The surface covered by the binder was a mostly helical patch on a putative periplasmic or secreted lipoprotein from an unclassified Variovorax. The binder was a 119-residue nanobody, numbered here sequentially along its chain.

Target sequence: MNPDIQLRHDVFAQLNWDPAVNACDVDVRVTNGVVTLVGRVADEAQRAAAERAARRTEGLTTLLNGLTVRPAAVIAR

Starting nanobody: QVQLVESGGGLVQAGGSLRLSCTASGRTVSDFPMAWFRQAPGKEREFLATVMGSSGRTYYMDSVKGRFTISRDKGKNTVYLQMDSLKPEDTAVYYCTALEIYPGPKFYWGQGTQVTVSS

On the target, the patch ran along a helix from Gln6 to Trp17 and took in Arg56 and Glu58. Nanobody side chains from all three complementarity-determining regions (CDRs) and the framework surrounded target Trp17, while CDR2 also reached the charged residues Asp10, Arg56 and Glu58.

All structures and outcomes were computed rather than measured, so any effect on binding, however believable, remains a prediction. Each mutant carried one substitution and was compared with the working design, the best so far, which was initially the starting nanobody.

## Mutant 1: Pro105 in CDR3

The substitution p.Pro105Leu was inferior by the score. Proline had rested against target Phe12, and the mutant could not be placed reliably on the target. Leucine kept the nonpolar character but lacked the ring that restrains the backbone, so the loop may have depended on that restraint.

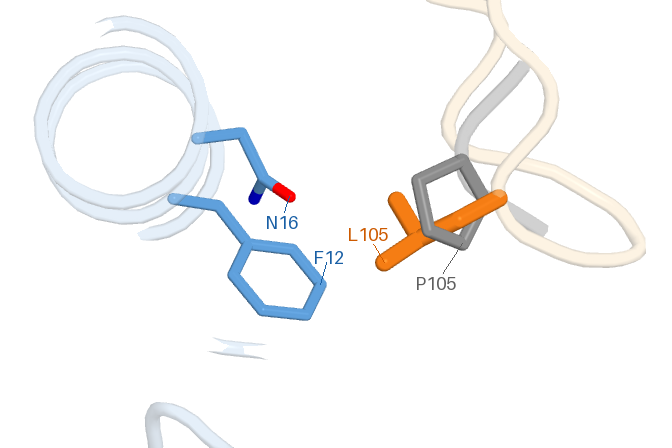
Close-up of p.Pro105Leu, with the old side chain in gray, the new one in orange and target Phe12 and Asn16 in blue. Throughout, dashed lines are the polar contacts of just the one model drawn; the discussion ignores those that don't recur across predictions.

## Mutant 2: Phe107 in CDR3

With p.Phe107Trp, the nanobody was inferior by the score. The phenyl ring had lain against target Asn16 and Trp17, whereas the mutant's position was uncertain. Tryptophan is also aromatic, but its larger ring system may not have fitted the same space.

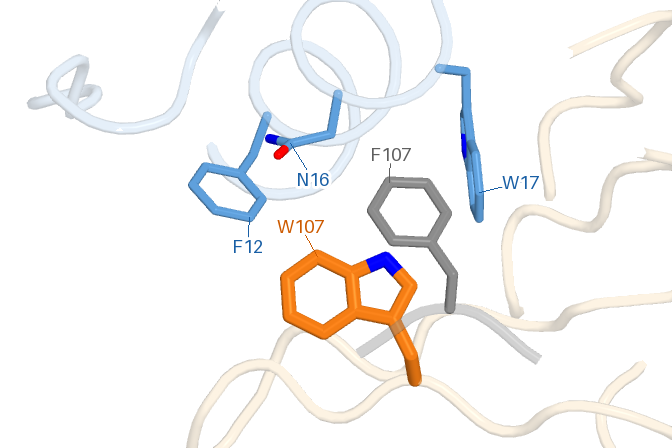
The site of p.Phe107Trp, with target Phe12, Asn16 and Trp17.

## Mutant 3: Phe107 in CDR3

At the same position, p.Phe107Arg proved inferior by the score. A flexible, charged chain replaced the ring beside target Asn16 and Trp17, and no dependable model of the complex emerged. Together with the tryptophan result, this suggested that both the size and the nonpolar face of phenylalanine mattered.

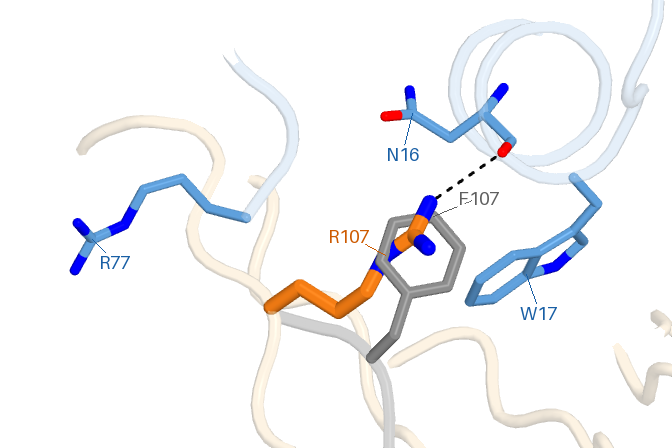
Target Asn16, Trp17 and Arg77 in a close view of p.Phe107Arg.

## Mutant 4: Ser55 in CDR2

The score judged p.Ser55Lys inferior. Serine had touched target Gln6 and formed a hydrogen bond with target Asp10. Lysine could in principle pair with aspartate, but the mutant had no well-defined placement. Its long chain was perhaps a poor substitute for a hydroxyl held close to the backbone.

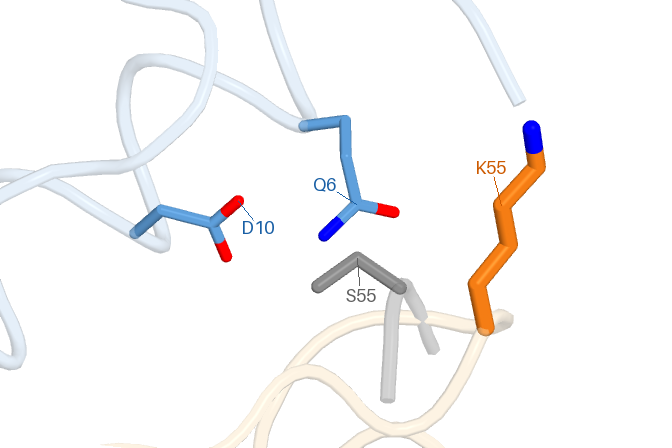
The substitution p.Ser55Lys, shown with target Gln6 and Asp10.

## Mutant 5: Pro105 in CDR3

The mutant carrying p.Pro105Trp was inferior by the score. An indole ring might have stacked on target Phe12, where proline had sat, but the modelled complex was too uncertain to show this. As with leucine, added bulk or lost backbone restraint could have been responsible.

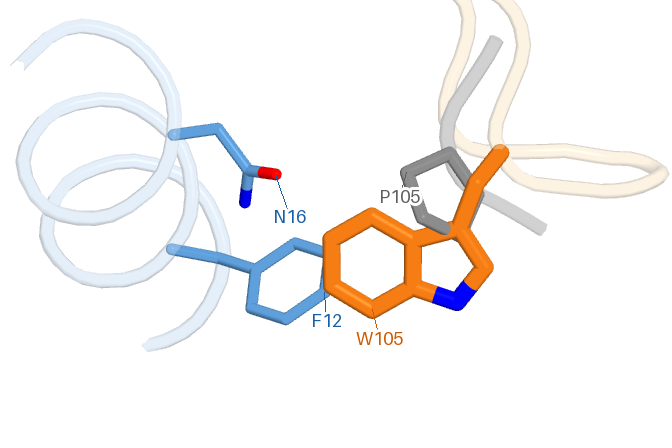
The p.Pro105Trp mutant laid onto the earlier design's pose, with target Phe12 and Asn16.

## Mutant 6: Pro33 in CDR1

Introducing p.Pro33Leu gave a design that was inferior by the score. Proline had fitted against target Ala13 and Trp17, and no trustworthy arrangement was found with leucine. Its longer, branched side chain may have crowded the helix or altered the loop's shape.

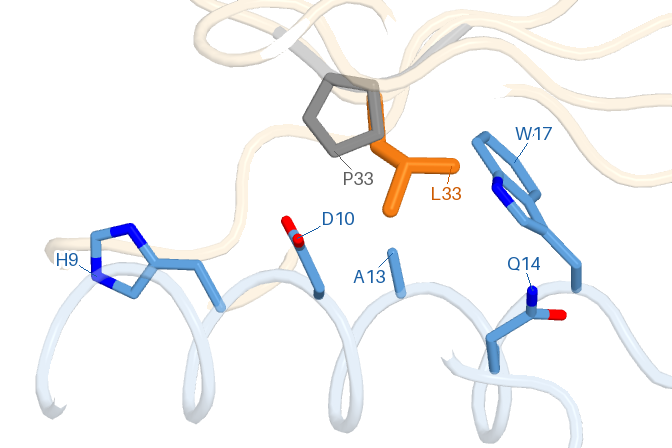
The p.Pro33Leu mutant overlaid on the earlier design's pose, with target His9, Asp10, Ala13, Gln14 and Trp17.

## Mutant 7: Thr97 in CDR3

By the score, p.Thr97Gln was inferior to the working design. Threonine had formed part of the pocket around target Trp17, and the mutant's contacts could not be assigned with confidence. Glutamine reaches farther and ends in a polar amide, which may have been awkward beside the indole ring.

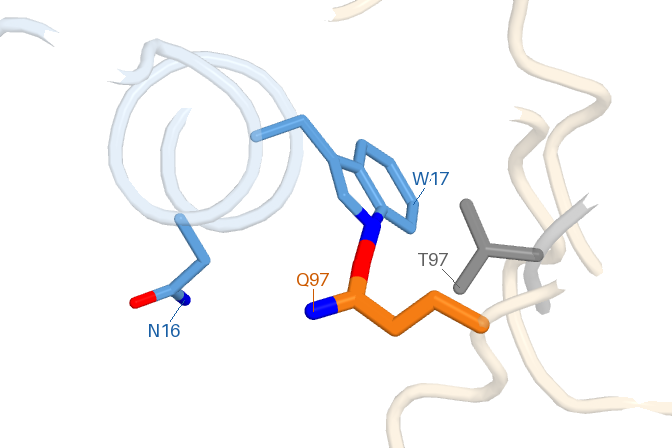
Close-up of p.Thr97Gln with target Asn16 and Trp17.

## Mutant 8: Pro105 in CDR3

The substitution p.Pro105Tyr came out inferior by the score. Proline's contact with target Phe12 gave way to an unresolved binding arrangement. Aliphatic and aromatic replacements had now fared alike, suggesting that a larger hydrophobic surface could not stand in for proline's compact, rigid ring.

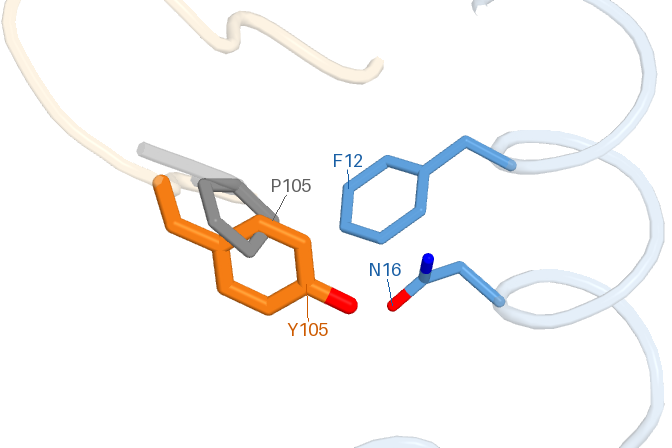
The p.Pro105Tyr mutant placed on the earlier design's pose, beside target Phe12 and Asn16.

## Mutant 9: Thr97 in CDR3

With p.Thr97Ile, the mutant was about equal to the working design by the score, and threonine was kept. Isoleucine leaned on target Trp17 just as threonine had. Both branch at the beta carbon, unlike glutamine, so shape probably counted for more here than the hydroxyl.

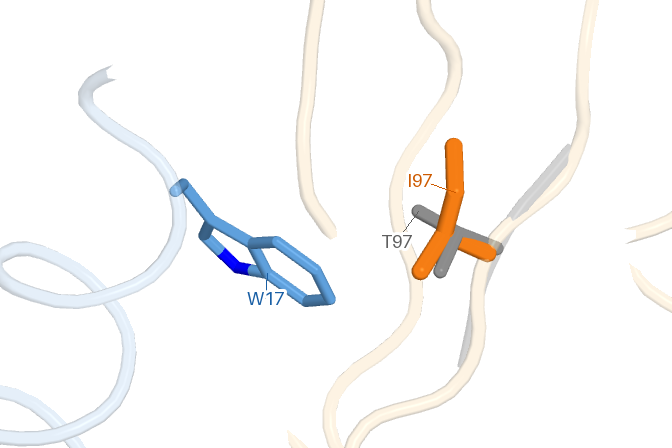
The site of p.Thr97Ile next to target Trp17.

## Mutant 10: Pro33 in CDR1

The change p.Pro33Gly left the nanobody inferior by the score. Glycine removed the ring that had met target Ala13 and Trp17, and the mutant's orientation was unclear. Since larger and smaller residues had both lost ground, proline probably supplied a close fit, a stiff backbone or both.

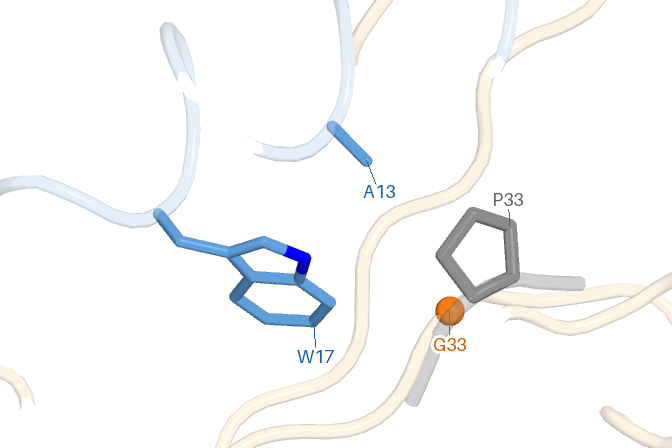
Target Ala13 and Trp17 at the site of p.Pro33Gly.

## Mutant 11: Tyr59 in CDR2

For p.Tyr59Ile, the result was inferior by the score. Tyrosine had both lain against target Arg56 and formed a hydrogen bond with it, while the mutant yielded no reliable complex. Isoleucine offers neither a hydroxyl nor a flat aromatic face, and either loss may have mattered.

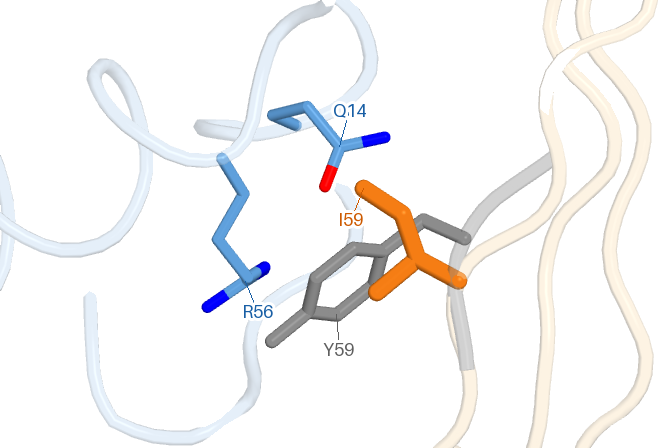
The substitution p.Tyr59Ile, drawn with target Gln14 and Arg56.

## Mutant 12: Arg57 in CDR2

The substitution p.Arg57Asn was far superior by the score and was carried forward in a new working design. Arginine had touched target Glu58 and formed a hydrogen bond with its backbone. Asparagine stayed against Glu58 but made its hydrogen bond with target Asp10 instead.

A short, neutral amide has less flexibility to lose on binding, and it may have helped seat CDR2 against the helix. Arginine's positive charge had evidently not been needed in the model, despite the acidic residues nearby.

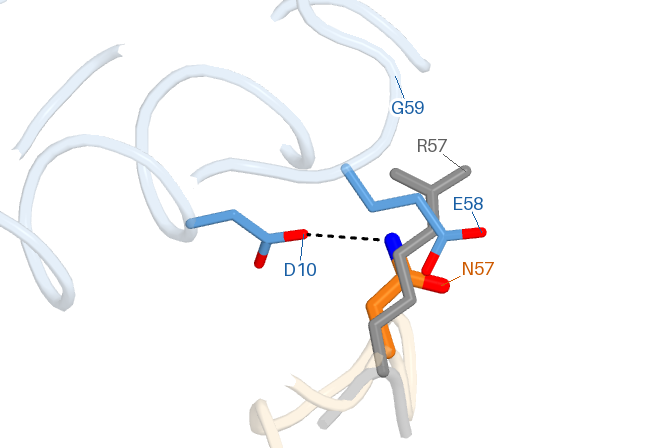
Close-up of p.Arg57Asn with target Asp10, Glu58 and Gly59.

## Mutant 13: Met52 in CDR2

Added to the Asn57 design, p.Met52Phe was far inferior by the score. Methionine had lain across target Asp10, Ala13 and Gln14, and the mutant could not be positioned with any certainty. A flexible, unbranched chain can follow a helix surface in a way that a rigid ring probably could not.

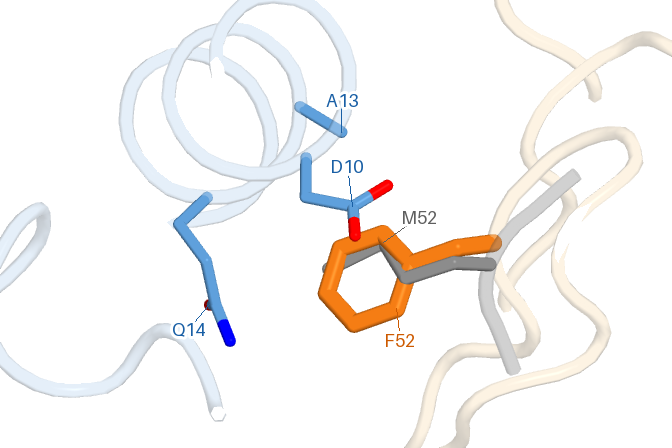
The site of p.Met52Phe, with target Asp10, Ala13 and Gln14.

## Mutant 14: Pro105 in CDR3

Retested with Asn57 present, p.Pro105Leu was inferior by the score. This time the complex could be interpreted: leucine lost proline's contact with target Phe12 and only grazed target Asn16. This supported the inference that proline held this part of the loop against the helix.

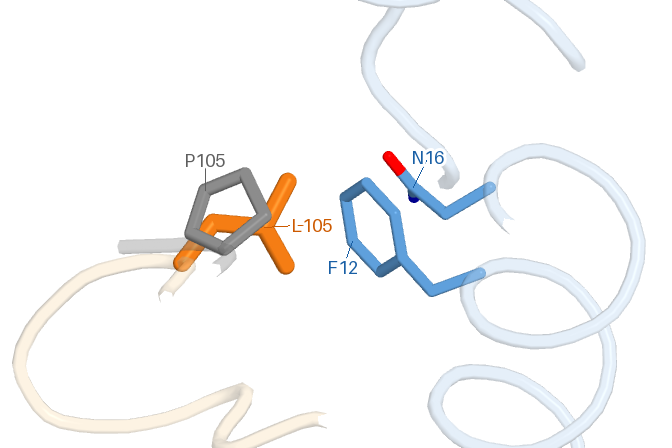
Target Phe12 and Asn16 in a close view of p.Pro105Leu.

## Mutant 15: Tyr102 in CDR3

The substitution p.Tyr102Phe was roughly level with the working design by the score and was not retained. Tyrosine had touched target His9, and phenylalanine reached target Arg8 and Phe12 as well. However, the nanobody's Pro105 lost its contact with Phe12, so gains and losses may have cancelled.

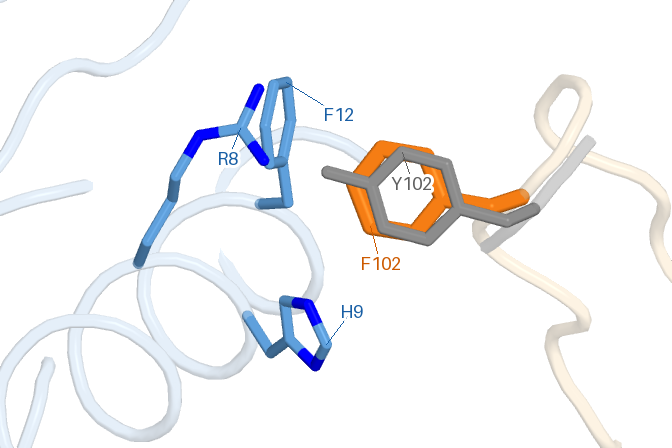
The substitution p.Tyr102Phe, shown with target Arg8, His9 and Phe12.

## Mutant 16: Ile101 in CDR3

The mutant bearing p.Ile101Leu was superior by the score and became the working design. Leucine preserved isoleucine's contacts with target His9 and Phe12 and also reached target Ala13. Elsewhere in CDR3, Tyr102 came against target Phe12, and Pro105 against target Asn16. The two side chains are isomers, so moving the branch outward probably let the loop settle more closely without extra bulk.

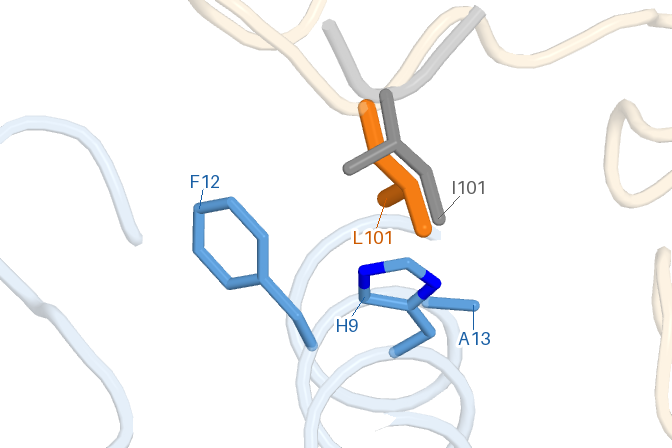
Close-up of p.Ile101Leu with target His9, Phe12 and Ala13.

## The final design and the target's preferences

The best design overall combined p.Arg57Asn and p.Ile101Leu. It was far superior to the starting nanobody by the score, although its predicted interface was only moderately confident.

Final nanobody: QVQLVESGGGLVQAGGSLRLSCTASGRTVSDFPMAWFRQAPGKEREFLATVMGSSGNTYYMDSVKGRFTISRDKGKNTVYLQMDSLKPEDTAVYYCTALELYPGPKFYWGQGTQVTVSS

In this model, the nanobody's Ser54 also touched target Met1, and its Met61 touched target Arg56. Asn57 and Tyr59 remained against target Glu58 and Arg56, respectively, but without their earlier hydrogen bonds, so those bonds were an uncertain explanation for the value of either residue.

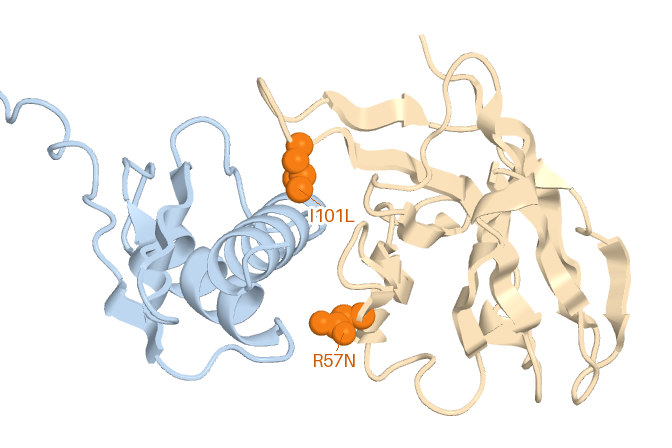
The whole final complex, with the target in pale blue, the binder in pale orange and side chains that differ from the start as orange spheres.

The predictions favored a close-fitting, largely nonpolar pocket for target Trp17. Nanobody Pro33, Thr97 and Phe107 lined it, along with the untested Ala35, Phe37, Phe47, Thr50 and Leu99, and Thr50 added a hydrogen bond. Position 97 accepted either beta-branched residue tried. Against target His9, Phe12 and Ala13, the preferred CDR3 had leucine at 101 and proline at 105, with either tyrosine or phenylalanine tolerated at 102.

In CDR2, the predictions favored short polar side chains near target Asp10, namely serine at 55 and asparagine at 57, with flexible methionine at 52 and tyrosine at 59 facing target Arg56. They argued against replacing either proline, putting larger rings at 52 or 107, using glutamine at 97 or isoleucine at 59, and placing long, positively charged side chains at 55, 57 or 107.